# Editing an antibody against a PaaI family thioesterase

The starting design is an antibody Fv that sits on the strands and neighbouring loops of a PaaI family thioesterase from Bacillales. Its heavy-chain loops cover a surface rich in charged side chains, while the light chain meets one target loop. All structures and outcomes here are computed predictions, not assay results.

Target: MANNLSTRKEIIFKTLQAEPYANFLGFKLISAEDGCAVAEVMPTENMLNSHGTVHGGVIFSIADFVFAAASNSYGQIAVGVNNNINYLSAAFPNKLLRAEAKEVRRTRKLAWYSIKVFSEDELVATMEAMVYVKSEYFVKE

Starting design: VH: QVQLVQSGAEVKKPGASVKVSCKAFGYTFTDSFMHWVRQAPGQGLEWVGWISGFSGFTRYAQKFQGRVTMTRDTSISTAYMELSRLRSDDTAVYYCARVNPSLGLAFGSWGQGTMVTVSS VL: DIQMTQSPSSVSASVGDRVTIACQASQYISDELNWYQQRPGKAPQLLIYKASNLESGVPSRFSGSGSGTDFTLTINSLQPEDFATYYCQQTYNSPTTFGGGTKLEIK

Here is the predicted structure of the unmutated complex.
């Protein structure tokens, strides 16, 4: 087992990318480090609502994915306890959907995140979210 | 009102680097991307790349991969574009531009441009 | 990458003329085509977005049309301030790309 910092970060990234639900939706984790994360997907026809735009559920799911990746980017287990999303405009199937998460604050037991979702470079949603931070780690300290 | 204000003209020798700034006013900087577009004398417009104001993540045109670095400072709502290993054909006006809400993905706001001259 | 071809590369016209500028995409781009005006020594300014929508403050003598691959910008009753270079831009696929420009000159 490797004991250096870069190996630990690599294990964390691989674990976060391996999320079965994200893989089912085809989300690609671009980065996850220091309470920040970025993910993207090119929407497929199965991701559209009845009006031909990207389903709000997909937008929420990629926002939730980067929130989970950001909050767990330290290797410590953190569990989502609140998400509040606002949908600002439509996202379109031929435009890359990108979610970006940033940590606002972290304490021993709680952490808060700000998430933005873009269709190409148009802001389509914002999310504020909170985790409960557990004492357990999913990778060696 | 949205306003993008760029740094002044630069004269550089081949092999040097240049860093152009773009200060944004009149919108939430972290809600948008900043695009960079250049225009060589007598030529058309060429997209260089963008940076997310929120995350700092970047995307560059393939032509500039490895030579361009875009950064931003959210505390002063400023984006930067640095182009390294300058060549004479990098002589151009460099613009920052922003997609305005409700205009699709059109660049509704442009900086005044920064002339970068690369000469021996 | 989607290539944008503008024609003509230049046109000479008189005040009061009607001028039409064409832009063709190398593949389908829906209505995601924008038009810019650039006066000498100035930054580009948005005229038309999504093929046919006039930006605020743009005179009604400007109009855009087209969908798919073939687009036009039309200037009815040309005015002295309209002598500039015009660029189209597609925003359908990344990376965004521009046409080569059309220089409108006074006859």
């Amino acid at each position: 087992m490797a004991n250096n910092l870069s190996t630990r970060k690599e294990i964390i990234f691989k674990t976060l990318q391996a999320e079965p639900y994200a893989n089912f939706l085809g989300f690609k984790l671009i980065s996850a480090e220091d309470g920040c994360a970025v993910a993207e997907v090119m929407p497929t026809e199965n991701m559209l609502n009845s009006h031909g735009t990207v389903h709000g559920g997909v937008i929420f799911s990629i926002a939730d994915f980067v929130f989970a990746a950001a909050s767990n980017s330290y290797g410590q287990i953190a569990v989502g306890v609140n998400n509040n999303i606002n949908y600002l405009s439509a996202a379109f199937p031929n435009k890359l959907l990108r979610a970006e998460a940033k940590e606002v604050r972290r304490t021993r037991k709680l952490a808060w995140y700000s998430i933005k979702v873009f269709s190409e470079d148009e802001l389509v949603a914002t999310m504020e979210a909170m985790v409960y931070v557990k004492s357990e780690y999913f990778v060696k300290e | 009102q949205v306003q993008l204000v760029q740094s002044g003209a630069e004269v550089k020798k081949p092999g040097a680097s240049v860093k152009v700034s773009c200060k944004a006013f009149g919108y939430t900087f972290t809600d948008s991307f900043m695009h960079w577009v250049r225009q060589a004398p007598g030529q058309g417009l060429e997209w260089v790349g963008w940076i997310s104001g929120f995350s700092g993540f970047t995307r560059y045109a393939q032509k500039f991969q490895g030579r361009v670095t875009m950064t931003r400072d959210t505390s002063i709502s400023t984006a930067y574009m640095e182009l390294s290993r300058l060549r004479s054909d990098d002589t151009a006006v460099y613009y920052c531009a922003r997609v305005n809400p409700s205009l699709g993905l059109a660049f509704g706001s442009w900086g005044q441009g920064t002339m970068v001259t690369v000469s021996s | 990458d989607i290539q944008m071809t503008q024609s003509p590369s230049s046109v000479s016209a008189s005040v009061g003329d009607r001028v039409t500028i064409a832009c063709q995409a190398s593949q389908y781009i829906s209505d995601e085509l924008n038009w810019y005006q650039q006066r000498p020594g100035k930054a580009p300014q948005l005229l038309i977005y999504k093929a046919s929508n006039l930006e605020s403050g743009v005179p009604s003598r400007f109009s855009g049309s087209g969908s798919g691959t073939d687009f036009t910008l039309t200037i009815n009753s040309l005015q002295p301030e309209d002598f500039a270079t015009y660029y189209c831009q597609q925003t359908y696929n990344s990376p965004t790309t521009f046409g080569g420009g059309t220089k409108l000159e006074i006859k």

Numbering is sequential along each chain.

## Heavy-chain loops over the strands

Q: Is the antibody a worse binder after heavy-chain p.Arg59Trp?

A: Yes, it is predicted to bind far worse. Arg59, in CDR-H2, forms a salt bridge with target Glu40, despite lying near positive target Arg98. With tryptophan, no reliable binding arrangement emerges. Losing the bridge or adding bulk probably outweighs any relief from repulsion.

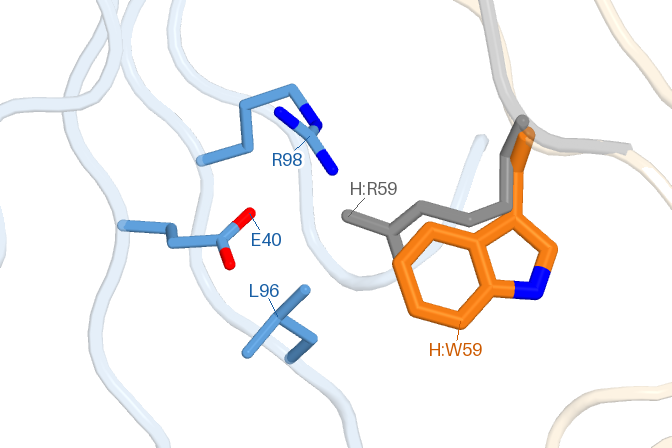
Heavy-chain p.Arg59Trp overlaid on the earlier pose, with the old side chain gray, the new one orange, and target Glu40, Leu96 and Arg98 blue. These views use one predicted model apiece and draw its polar contacts as dashes; the discussion ignores those that don't recur across predictions.

Q: Would heavy-chain p.Asp31Asn strengthen the antibody's grip?

A: Yes, predicted binding strengthens greatly, and the edit is kept. In CDR-H1, Asp31's salt bridge to target Lys116 becomes a hydrogen bond, and contact with target Leu123 persists. Heavy-chain Phe54 loses contact with target Ala101, and light-chain Tyr92 loses a backbone hydrogen bond to target Asn94. These contacts do not explain the gain, though a neutral amide may be easier to bury.

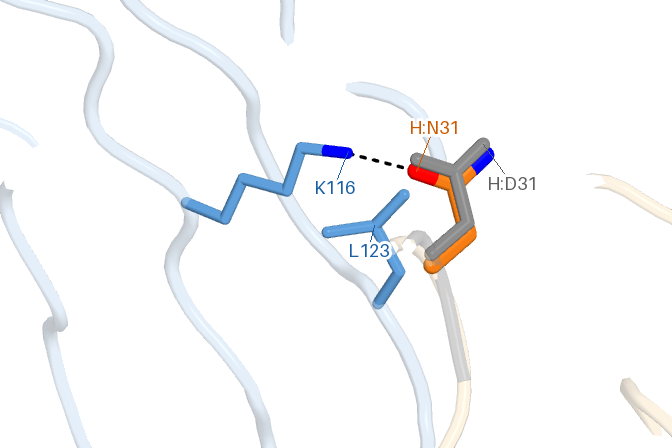
Heavy-chain p.Asp31Asn beside target Lys116 and Leu123.

Q: Does heavy-chain p.Phe54Arg disrupt association with the target?

A: Yes, modelled association is severely disrupted. Phe54, in CDR-H2, lies against target Glu100, Lys102, Ser114 and Lys116, with a backbone hydrogen bond to Lys102. The arginine variant cannot be placed with confidence. A ring probably suits the lysines' hydrocarbon stems better than another positive charge does.

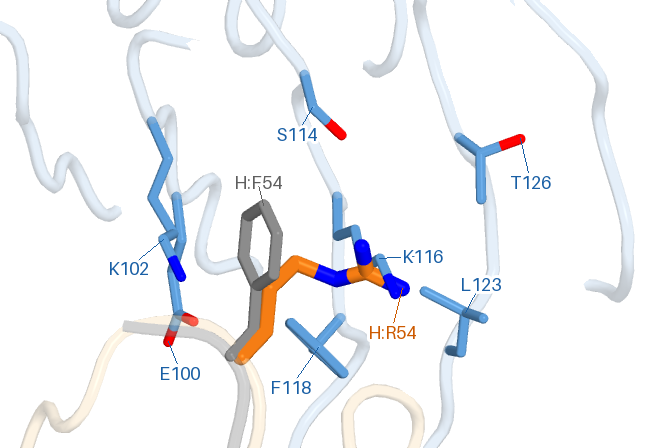
Heavy-chain p.Phe54Arg overlaid on the earlier pose, near target Glu100, Lys102, Ser114 and Lys116.

Q: Does heavy-chain p.Phe57Ile favour binding or disfavour it?

A: It disfavours predicted binding. Phe57, in CDR-H2, rests on target Ile30, whereas isoleucine touches both Ile30 and Val38. The added contact leaves the decline unexplained, although a flat ring may fit this patch better than a branched chain.

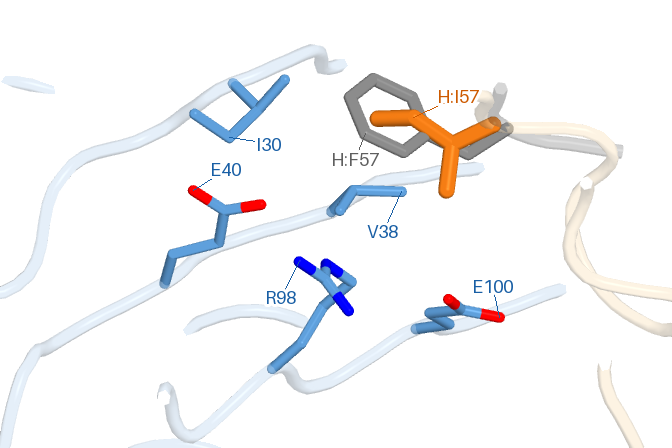
Heavy-chain p.Phe57Ile beside target Ile30 and Val38.

## Around the target's loops

Q: Does heavy-chain p.Leu105Pro impair binding?

A: Yes, computed binding is badly impaired. Leu105, in CDR-H3, nestles against target loop residues Lys95 and Glu120, and the proline variant has no dependable pose. Proline may remove useful packing while also constraining the backbone.

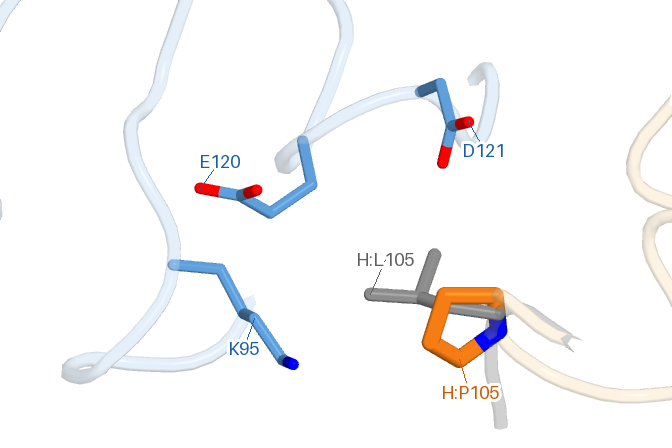
Heavy-chain p.Leu105Pro beside target Lys95, Glu120 and Asp121.

Q: With heavy-chain p.Thr30Trp + light-chain p.Tyr92His, does the antibody bind worse than the best design so far?

A: Yes, the prediction is far worse. Heavy-chain Thr30, in CDR-H1, makes backbone and side-chain hydrogen bonds to target Lys116. Light-chain Tyr92, in CDR-L3, makes a backbone hydrogen bond to target Lys95. The variant's placement is uncertain, and although tryptophan might crowd the interface, neither edit can be blamed alone.

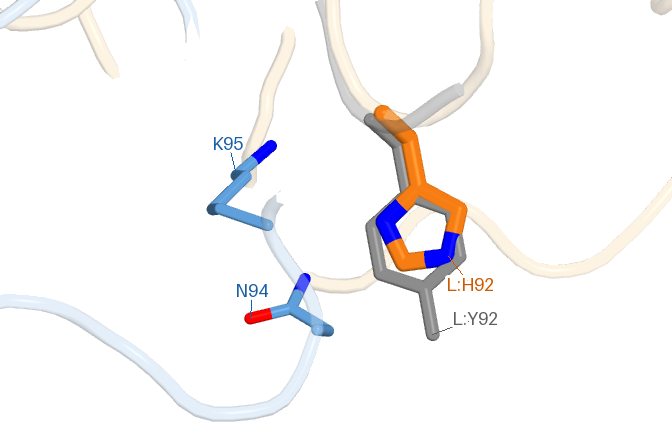
Light-chain p.Tyr92His overlaid on the earlier pose, near target Asn94 and Lys95.

Q: Would light-chain p.Tyr92Thr tighten the hold on the target?

A: No, predicted binding stays roughly where it was, and tyrosine is retained. Threonine makes no lasting contact. Target Lys95 loses its backbone hydrogen bonds with light-chain positions 91 and 92 and its packing with heavy-chain Leu105, suggesting that these contacts contribute little.

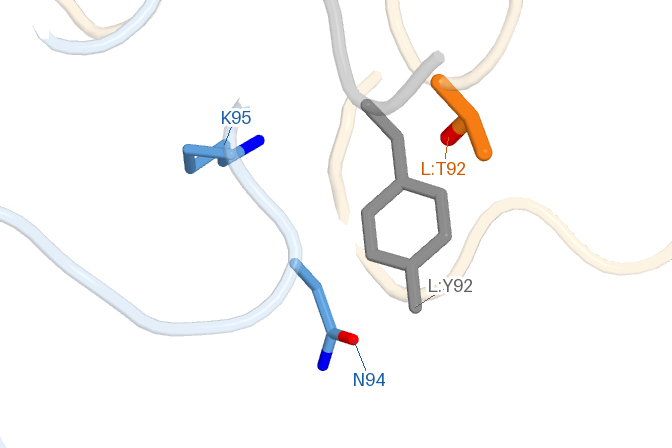
Light-chain p.Tyr92Thr beside target Asn94 and Lys95.

Q: Does heavy-chain p.Leu105Asp disrupt association?

A: Yes, association is expected to suffer greatly. Where leucine leans on target Lys95 and Glu120, aspartate yields no convincing complex. It offers less nonpolar surface, and its charge may be repelled by target Glu120 and Asp121.

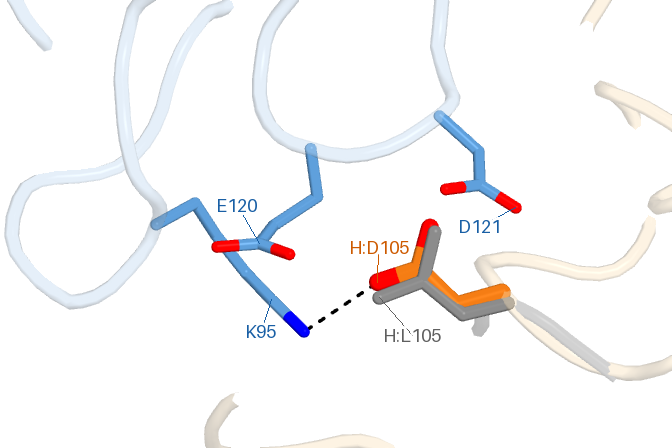
Heavy-chain p.Leu105Asp beside target Lys95, Glu120 and Asp121.

Q: Does light-chain p.Ser94His + p.Thr96Ser favour binding or disfavour it?

A: It strongly favours predicted binding, and both edits are carried forward. Neither original CDR-L3 residue touches the target consistently, nor does Ser96, but His94 hydrogen-bonds to target Glu120. Heavy-chain Pro101 gains contact with target Glu122, while light-chain Tyr92 loses its backbone bond to target Lys95. Histidine's longer reach plausibly helps, but the two edits are not tested separately.

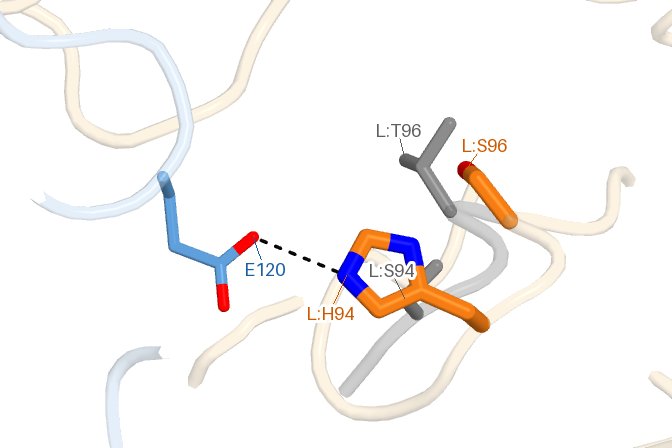
Light-chain p.Ser94His + p.Thr96Ser with target Glu120.

## Packing across the heavy-chain face

Q: Does heavy-chain p.Asn31Ile + p.Phe54Lys impair binding?

A: Yes, modelled binding falls sharply. Asn31 hydrogen-bonds to target Lys116 and touches Leu123, while Phe54 covers the patch around target Lys102 and Lys116. The variant finds no trustworthy placement. Isoleucine cannot make a side-chain hydrogen bond, and lysine brings positive charge near other lysines, so either edit could contribute.

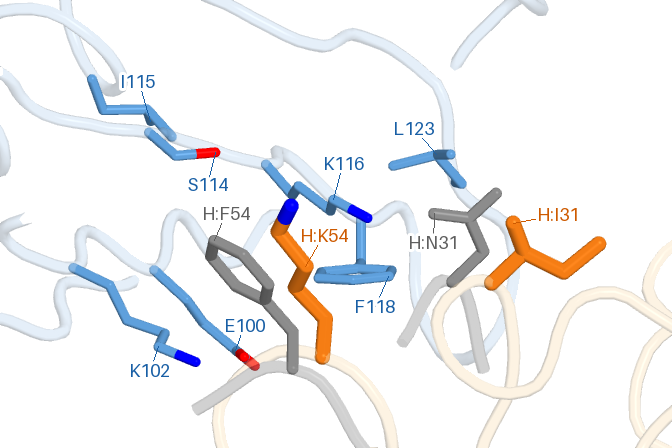
Heavy-chain p.Asn31Ile + p.Phe54Lys overlaid on the earlier pose, near target Lys102, Lys116 and Leu123.

Q: Is the antibody a worse binder after heavy-chain p.Phe57Asn + p.Val99Trp?

A: Yes, it is predicted to bind far worse than the best design so far. Phe57 by now touches target Ile30 and Val38, and Val99, in CDR-H3, meets target Asp121. The new contacts cannot be read reliably. Lost hydrophobic packing, crowding by tryptophan, or both may be responsible.

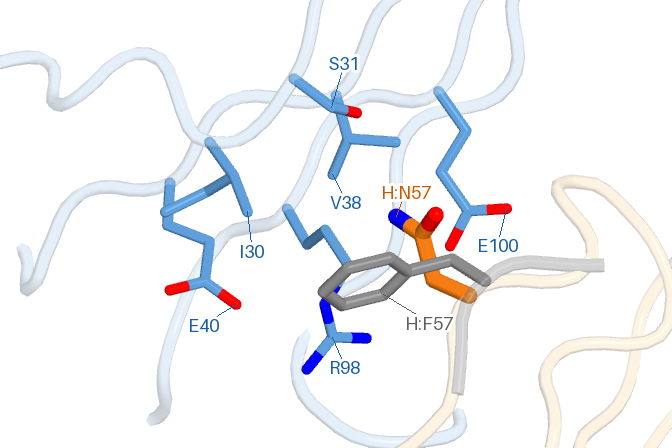
Heavy-chain p.Phe57Asn overlaid on the earlier pose, near target Ile30 and Val38.

Q: Would heavy-chain p.Pro101His strengthen the grip?

A: No, the computed grip weakens greatly. Both residues sit against target Glu122, so the contacts offer no explanation. Proline may help hold CDR-H3 in a useful shape.

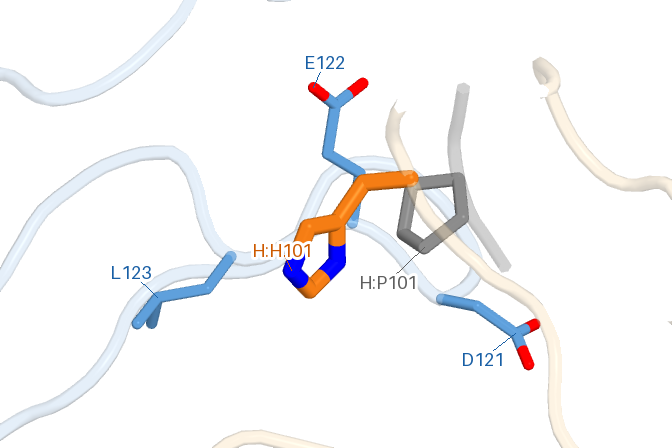
Heavy-chain p.Pro101His beside target Asp121, Glu122 and Leu123.

Q: Does heavy-chain p.Leu105Thr disrupt association?

A: Yes, predicted association is heavily disrupted. Leucine now contacts target Glu120, whereas threonine leaves the pose unresolved. Proline, aspartate and threonine all fare poorly here, suggesting a need for leucine's length and nonpolar surface.

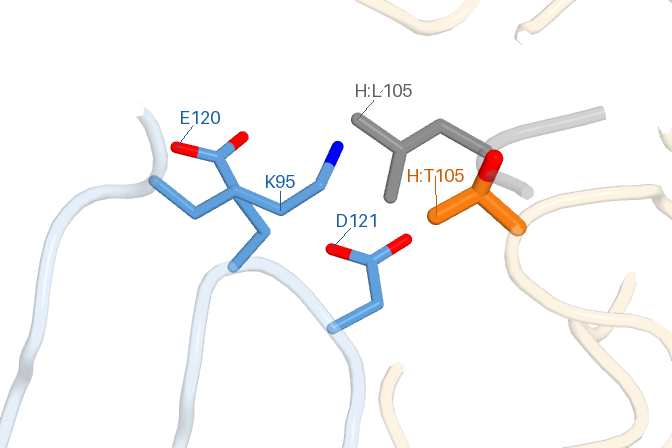
Heavy-chain p.Leu105Thr beside target Lys95, Glu120 and Asp121.

Q: Does heavy-chain p.Phe33Leu favour binding or disfavour it?

A: It favours predicted binding, and the edit is kept. Phe33, in CDR-H1, touches target Phe118 and Asp121, while leucine retains only Asp121. Heavy-chain Phe57 gains contact with target Arg98, as does heavy-chain Leu105 with target Asp121, and heavy-chain Arg59 no longer lies close to target Arg98. The smaller side chain may let its neighbours settle more comfortably.

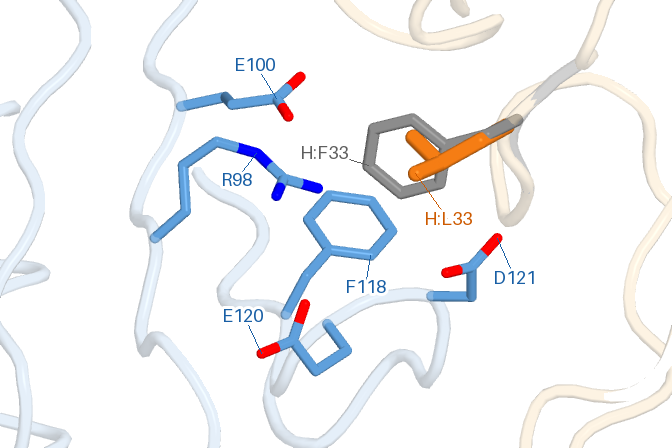
Heavy-chain p.Phe33Leu with target Arg98, Phe118 and Asp121.

## The whole interface

The best design carries heavy-chain p.Asp31Asn + p.Phe33Leu and light-chain p.Ser94His + p.Thr96Ser. Its interface is modelled with confidence, and it is predicted to bind far better than the start.

Final design: VH: QVQLVQSGAEVKKPGASVKVSCKAFGYTFTNSLMHWVRQAPGQGLEWVGWISGFSGFTRYAQKFQGRVTMTRDTSISTAYMELSRLRSDDTAVYYCARVNPSLGLAFGSWGQGTMVTVSS VL: DIQMTQSPSSVSASVGDRVTIACQASQYISDELNWYQQRPGKAPQLLIYKASNLESGVPSRFSGSGSGTDFTLTINSLQPEDFATYYCQQTYNHPSTFGGGTKLEIK

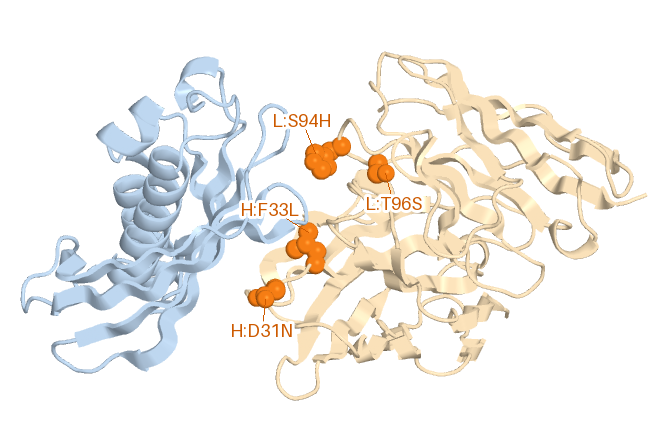
The final complex, with the target pale blue, the antibody pale orange and the changed side chains as orange spheres.

The predictions favour an interface carried mainly by the heavy chain: aromatic rings at positions 54 and 57 over the strands, a neutral amide at 31, leucine at 33 and 105, proline at 101, and arginine at 59 facing target Glu40. They also favour light-chain His94, reaching target Glu120, together with light-chain Ser96.

Other polar contacts persist but are untested. Heavy-chain Ser52 and Ser55 bond to target Glu100, heavy-chain His35 to target Asp121, and light-chain Glu32 to target Lys95.

In the heavy chain, the predictions argue against positive charge at 54, shorter side chains at 105 and tryptophan at 59. Tryptophan at 30 or 99 is also suspect, though seen only in paired edits. Although this target surface is highly charged, it appears to reward well-fitted packing and hydrogen bonds more than added charge.